# Refining a nanobody against an SseB family protein

The target is an SseB family protein from Erysipelotrichaceae, possibly a single domain of it. The site combines a helix face, neighbouring strands, acidic loops and the C-terminal tail.

Target sequence: MSEAGENIRLQKAVEQYRKKGTDEAYYAILDAVEECVRHDAEVWINGNPIPGDPDHVDPAGMEGDDGQFYMMIFSSREASNHGENQHPMLVGVRDMIATVYGTEHCAGLCIDYAFGHEVPMVTREVLEQILPEDAVDF

Starting nanobody: EVQLVESGGGLVQTGDSLRLSCAASGSTSGILIMAWFRQAPGKQRELVARVTKDGDTKYADFAKVRFTISRDTAKQTVYLQMSSLRPEDTAVYYCAVHANFKRYWGQGTQVTVSS

Modelled complex:
């Protein structure tokens, strides 16, 4: 039985990547993201409100080692608690990927940010390779 | 909220050209992507083309040669120029936009290409 925003395969893939750090473990994260897309899954974000604009939020992100901005997604509500997440909200993973594509300065997604832990990064180029914009998505 | 109004559909003959337009209104400052989809009878809705706020475009394989998407940012309007139309292009064409983590849809405009 699954709950909205509880992406168990993705959670486990991130855990294994943190333990092993291998290319195989990283590819499992990519497979899990693709599965989330196929199933219209939702993920947690920190959706910072914009004063005076109740219809819009600023998704929280971080700077990667390459100096580029990555938007944060979280594979569970529990994962979303490990940062300074004051505005947790659920967003469809397809909608989040579309937001990445439409935001020029955004280089991709990072998953399950937690201070002191390795954070897997998925660049927009890699997203395009595993999740091409086709008839079902932008 | 974003409202979308499509125009330009109709009945044409094989080989004709047609230009679809879609004007966005409402909370348009947050629009990141504008796109065209189509749905032929008995088929799933499929992406035709999309254009981002920066002007980056992407096309479905069937559209790459014959169709051109463009965007007028000042008017928040997206166009689909269709050339060398074929009967298999017959479909309802839908405008879509992505804004603030949501996809908004127009009501669609019918394009019918006769032999």
């Amino acid at each position: 039985m699954s709950e909205a925003g509880e992406n168990i395969r993705l959670q486990k893939a991130v855990e294994q990547y943190r333990k092993k750090g291998t290319d195989e473990a990283y590819y499992a994260i990519l497979d899990a993201v693709e599965e989330c897309v196929r199933h219209d899954a939702e993920v947690w974000i920190n959706g910072n409100p914009i004063p005076g604009d109740p219809d819009h939020v600023d998704p929280a992100g971080m700077e990667g080692d390459d100096g580029q901005f990555y938007m944060m997604i979280f594979s569970s509500r529990e994962a979303s608690n490990h940062g300074e997440n004051q505005h947790p909200m659920l967003v469809g993973v397809r909608d989040m990927i579309a937001t990445v594509y439409g935001t020029e300065h955004c280089a991709g997604l990072c998953i399950d940010y937690a201070f002191g832990h390795e954070v897997p990064m998925v660049t927009r180029e890699v997203l395009e390779q595993i999740l091409p914009e086709d008839a079902v998505d932008f | 909220e974003v409202q979308l109004v499509e125009s330009g559909g109709g009945l044409v003959q094989t080989g004709d050209s047609l230009r679809l337009s879609c004007a966005a209104s409402g909370s348009t400052s947050g629009i990141l992507i504008m796109a065209w989809f189509r749905q032929a009878p008995g088929k799933q809705r499929e992406l035709v083309a999309r254009v981002t706020k920066d002007g980056d475009t992407k096309y479905a394989d069937f559209a790459k040669v014959r169709f051109t998407i463009s965007r007028d940012t000042a008017k928040q309007t997206v166009y689909l120029q269709m050339s060398s139309l074929r009967p298999e292009d017959t479909a309802v064409y839908y405008c879509a936009v992505h804004a603030n983590f949501k996809r908004y849809w127009g009501q669609g405009t019918q394009v019918t290409v006769s032999s």

Whether a swap strengthens or weakens binding is a computed prediction, as is every structure, and neither has been checked by experiment. Each round alters the nanobody's parent sequence, meaning the best design so far. Residues are numbered sequentially along each chain, not by an antibody scheme.

## Round 1: Position 32

Swapping Leu32 to Tyr in CDR1 is predicted to be very harmful. Leucine rests against target Thr99 and Gly102, whereas the variant has no reliable docking position. The larger ring may not fit so near the helix.

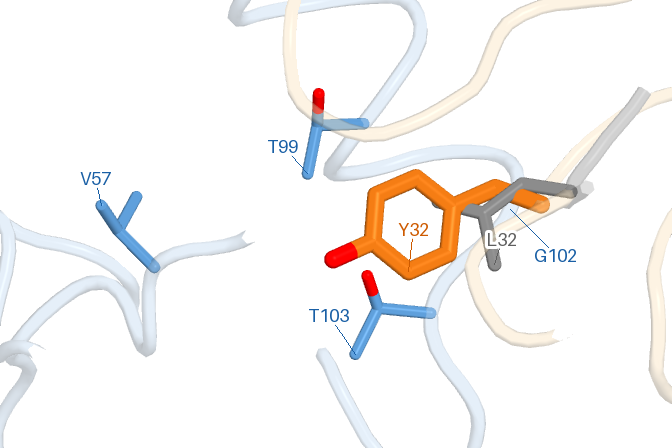
Leu32 to Tyr beside target Thr99 and Gly102, with the old side chain gray, the new one orange and target residues blue. Throughout, dashed lines are the polar contacts of just the one model drawn; some don't hold up in repeat predictions, and the text doesn't count them.

## Round 2: Positions 33 and 58

Ile33 to Asn in CDR1, with Lys58 to Tyr in CDR2, ranks far worse. In the parent, isoleucine meets target Ala98, Gly102 and Phe138, and lysine meets target Glu133. The variant cannot be placed confidently. Lost nonpolar packing is a plausible cause, but neither swap is isolated.

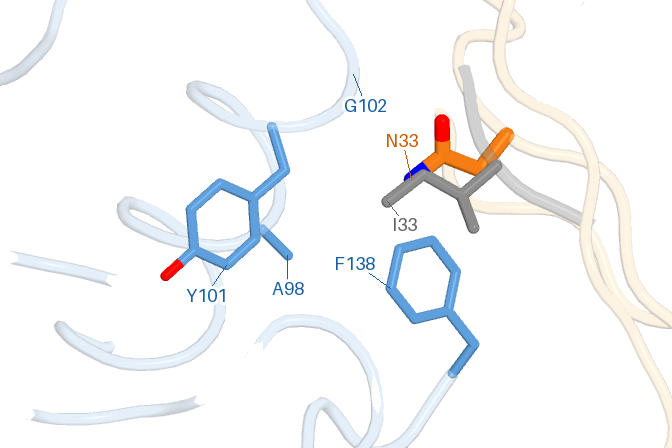
Ile33 to Asn near target Ala98, Gly102 and Phe138.

## Round 3: Positions 50 and 58

Two CDR2 swaps, Arg50 to Tyr and Lys58 to Arg, are together predicted to be strongly deleterious. Arg50 forms a salt bridge with target Glu133 and lies against target Phe138. Although position 58 stays positive, no convincing complex emerges.

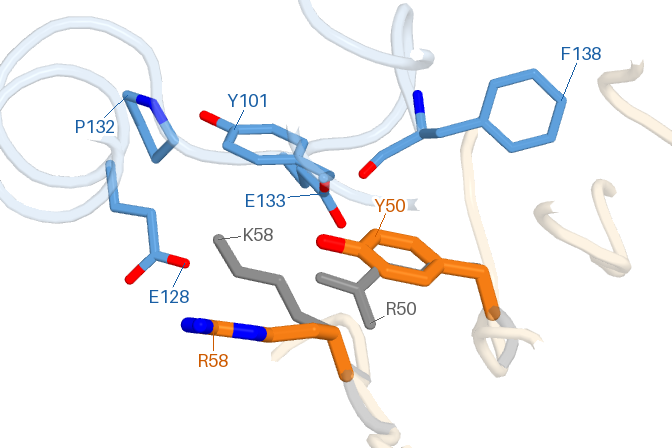
Arg50 to Tyr and Lys58 to Arg, overlaid on the parent's pose near target Glu133 and Phe138.

## Round 4: Position 50

Arg50 to Phe alone ranks far worse. Phenylalanine cannot reproduce arginine's pairing with target Glu133, but without a dependable model of the complex the cause remains uncertain.

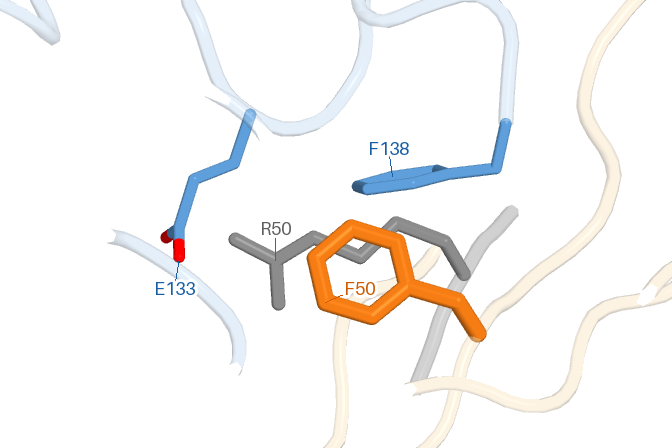
Arg50 to Phe beside target Glu133 and Phe138.

## Round 5: Positions 32 and 98

Combining Leu32 to Asn with His98 to Leu in CDR3 is predicted to be beneficial. Asn32 stays against target Gly102 and trades packing on target Thr99 for a hydrogen bond to target Thr103. Leu98 gives up histidine's hydrogen bonds to the target's Thr99 and Asp95 backbone, but packs against both residues and retains target Ala98 and Phe138. Binder Arg103 gains contact with target Asp95, while binder Phe101 loses target Val57.

Leucine may suit the space between helix and tail, though this round cannot divide the credit. Both swaps enter the parent sequence.

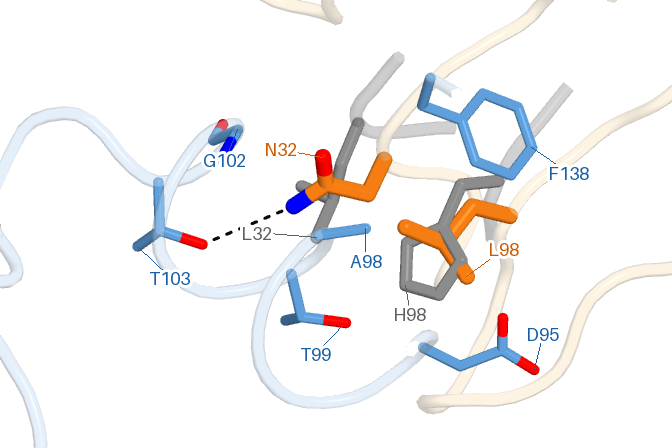
Leu32 to Asn and His98 to Leu among target Asp95, Thr99, Thr103 and Phe138.

## Round 6: Position 27

Ser27 to Asn in CDR1 ranks worse than the new parent. The residue's hydrogen bond moves from target Asp55 to target Asp53, suggesting that the shorter serine better matches this acidic loop.

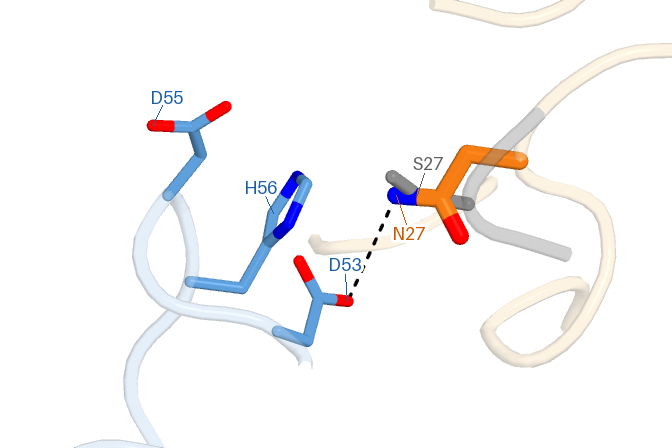
Ser27 to Asn near target Asp53 and Asp55.

## Round 7: Positions 30 and 98

Gly30 to Arg in CDR1, paired with Leu98 to Ile, is predicted to be very harmful. Glycine only grazes target His56, whereas arginine reaches target Ile50 and forms a salt bridge with target Asp58. Binder Phe37, Leu47 and Arg50 also gain contact with target Phe138. However, Ile98 loses target Asp95 and Thr99. Its branching near the backbone may fit the helix poorly, although either swap could be responsible.

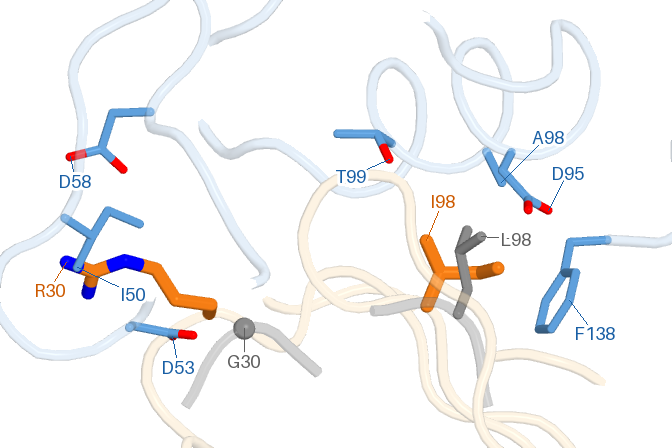
Gly30 to Arg and Leu98 to Ile with target Ile50, Asp58, Ala98 and Phe138.

## Round 8: Position 52

With Thr52 to Ser in CDR2, the design ranks far worse. Threonine just brushes target Gly102, yet removing its methyl group leaves no credible binding arrangement. So light a contact does not explain the effect.

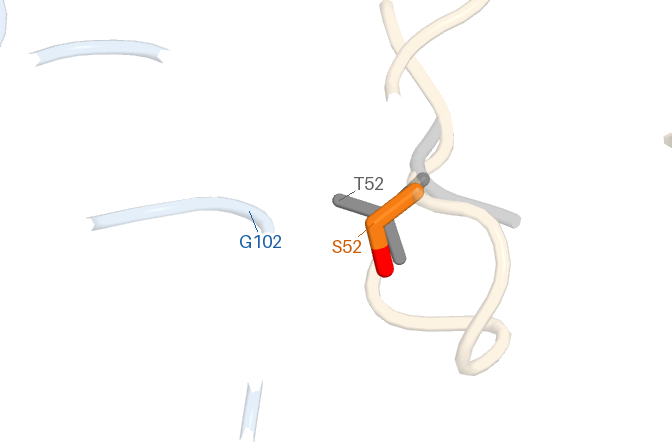
Thr52 to Ser beside target Gly102.

## Round 9: Position 101

Phe101 to Val in CDR3 is predicted to be helpful. The ring spans target Ile45, Pro59, Val91, Met96 and Thr99. Of these, valine keeps Val91 and Met96, and it adds target Asp95. Binder Asn100 now packs against target Val57, although binder Arg50 and Lys58 lose their salt bridges to target Glu133.

A smaller hydrophobic group may let CDR3 settle more comfortably. Val101 joins the parent sequence.

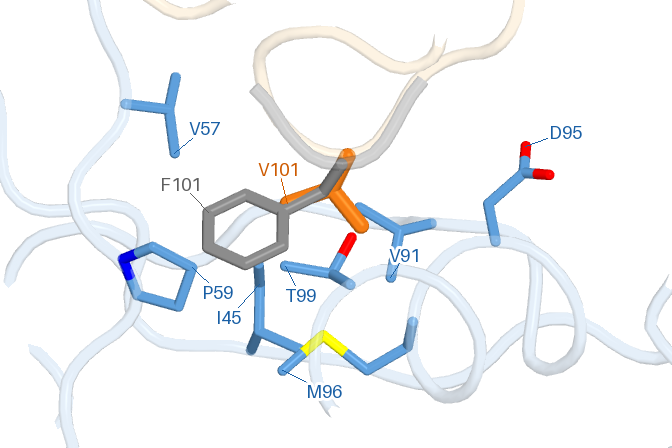
Phe101 to Val among target Ile45, Pro59, Val91, Asp95 and Met96.

## Round 10: Positions 33 and 98

Ile33 to Phe together with Leu98 to Thr ranks far worse. Both parent residues touch the target's helix and its Phe138, and the variant has no trustworthy placement. Crowding at position 33 or poorer nonpolar packing at 98 could contribute.

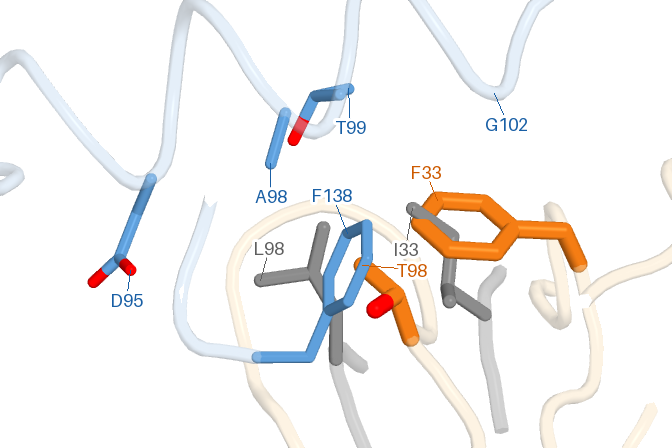
Ile33 to Phe and Leu98 to Thr near target Ala98, Gly102 and Phe138.

## Round 11: Position 29

The CDR1 swap Ser29 to Ala is predicted to be strongly deleterious. Without its hydroxyl, the residue loses a hydrogen bond to target Asp53 and makes no lasting contact. Binder Asn100 also loses its bond to the backbone of target Asp55, and binder Glu1 approaches that like-charged residue. Serine probably helps align the nanobody with this loop.

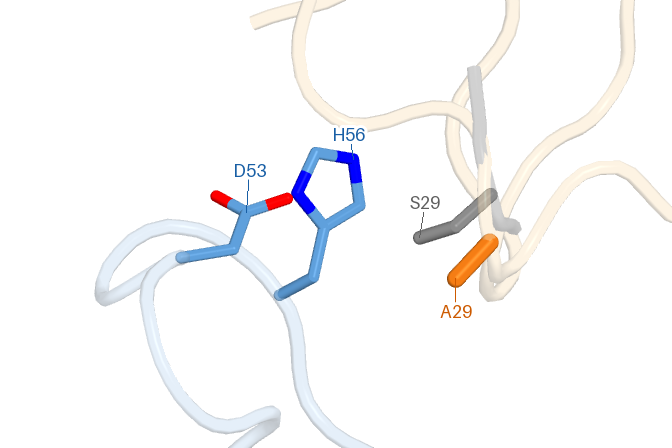
Ser29 to Ala beside target Asp53 and His56.

## Round 12: Position 103

Changing Arg103 to Ala in CDR3 gives a design that ranks far worse. Arginine forms salt bridges with target Asp95 and Asp137, hydrogen bonds to the backbone of target Val136 and lies against target Phe138. With alanine, docking becomes uncertain, probably because the long, positive side chain links the target's helix and tail.

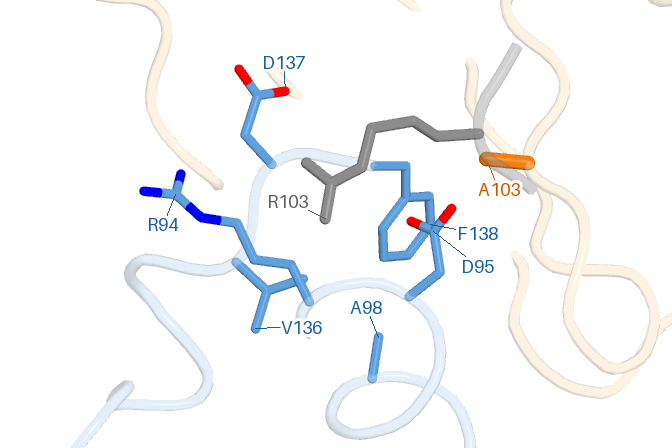
Arg103 to Ala among target Asp95, Val136, Asp137 and Phe138.

## Round 13: Position 100

Asn100 to Ser in CDR3 is predicted to be harmful. Asparagine hydrogen bonds to the target backbone at Asp55 and Val57. Serine keeps only the latter bond, while its own backbone gains one to target Thr99. Binder Ser29 and Asn32 also lose their hydrogen bonds to the target, so the longer amide may help position the wider interface.

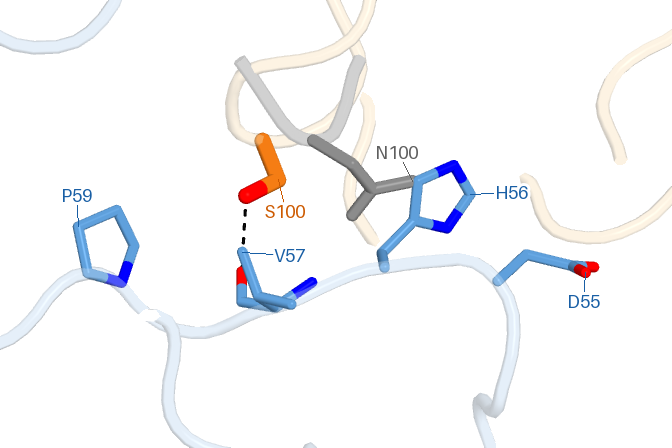
Asn100 to Ser near target Asp55, His56 and Val57.

## Round 14: Position 32

Reverting Asn32 to Leu ranks worse. Packing on target Thr99 returns, but the hydrogen bond to target Thr103 disappears, as do bonds from binder Ser29 and Asn100 to the acidic loop. This single swap supports a contribution from Asn32 in the current parent, plausibly through its polar amide.

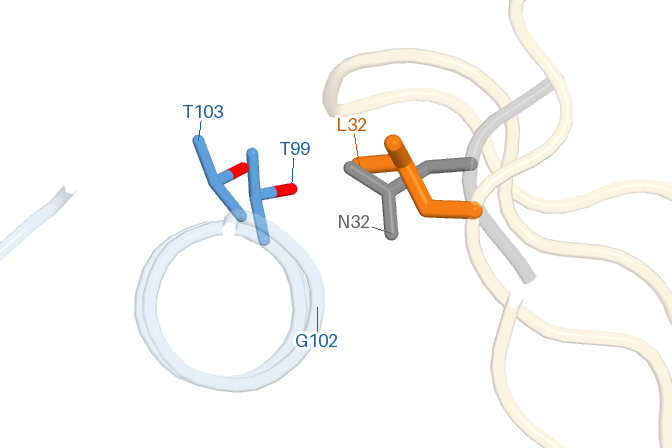
Asn32 to Leu beside target Thr99, Gly102 and Thr103.

## Round 15: Position 58

Lys58 to Trp is predicted to be deleterious. Lysine now only skims target Glu133 and Phe138, whereas tryptophan hydrogen bonds to that glutamate. Binder Leu47 gains target Phe138, but binder Val101 loses target Asp95. The bulky ring may shift the nanobody unfavorably.

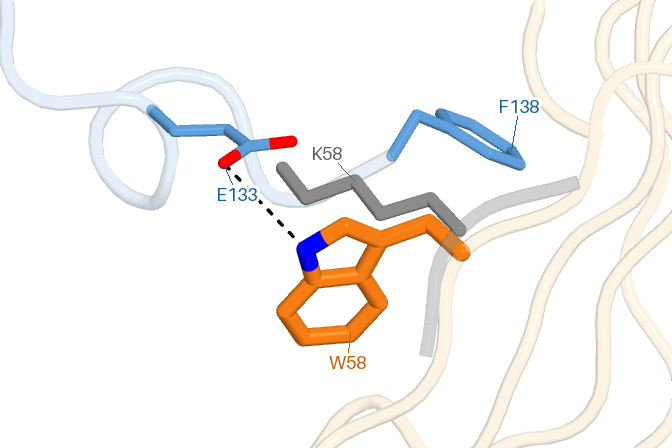
Lys58 to Trp near target Glu133 and Phe138.

## Round 16: Position 50

Tried in the current parent, Arg50 to Phe again ranks far worse. Arginine has only a marginal contact with target Phe138, and phenylalanine has no persistent one. Because the salt bridge to target Glu133 is already absent, direct contacts do not explain the preference for arginine.

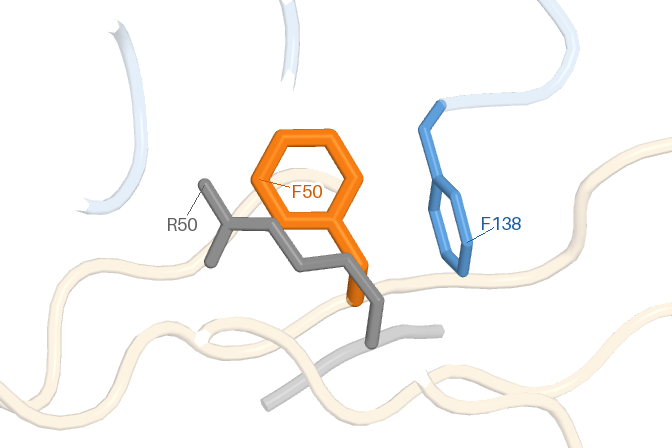
Arg50 to Phe beside target Phe138.

## Round 17: Positions 98 and 103

Leu98 to Phe with Arg103 to Glu is predicted to be very harmful. The nanobody docks differently, with both residues leaving target Asp95 and Phe138 for a patch around target Tyr113 and Phe115. At the original site, glutamate would probably be repelled by target Asp95 and Asp137, and phenylalanine might crowd the helix.

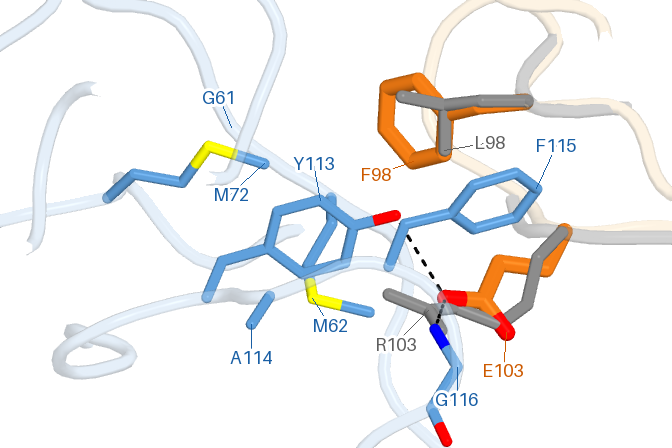
Leu98 to Phe and Arg103 to Glu near target Met62, Tyr113 and Phe115, with the parent overlaid on the new pose.

## What the target wants

The best design carries Leu32 to Asn, His98 to Leu and Phe101 to Val. It ranks far better than the start, and its interface is predicted with moderate confidence.

Final nanobody: EVQLVESGGGLVQTGDSLRLSCAASGSTSGINIMAWFRQAPGKQRELVARVTKDGDTKYADFAKVRFTISRDTAKQTVYLQMSSLRPEDTAVYYCAVLANVKRYWGQGTQVTVSS

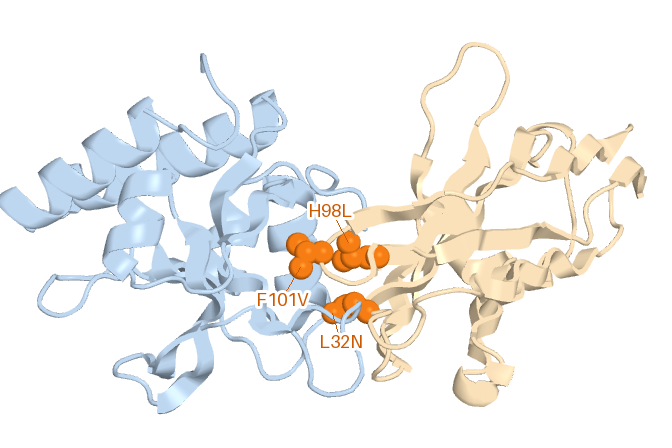
The final complex, with the target pale blue, the nanobody pale orange and its changed side chains as orange spheres.

The predictions favor a modestly sized nonpolar core. Binder Ile33, Ala35, Ala96 and Leu98 surround target Phe138, with Leu98 also covering the helix, while the compact binder Val101 meets target Val91 and Met96.

Around this core, they favor a long, positive Arg103 on the binder between target Asp95 and Asp137. Neutral polar side chains suit the target's loops: binder Ser27, Ser29 and Asn100 along target Asp53 to Val57, and binder Asn32 at target Thr103. Binder Arg50, Thr52 and Lys58 are preferred over the replacements tried, despite their sparse contacts.

The predictions argue against aromatic swaps at binder positions 32, 50 and 58, and against removing the hydroxyl at 29 or the positive charge at 103. An added hydrogen bond or salt bridge does not by itself ensure better predicted binding, so each swap needs judging across the whole interface.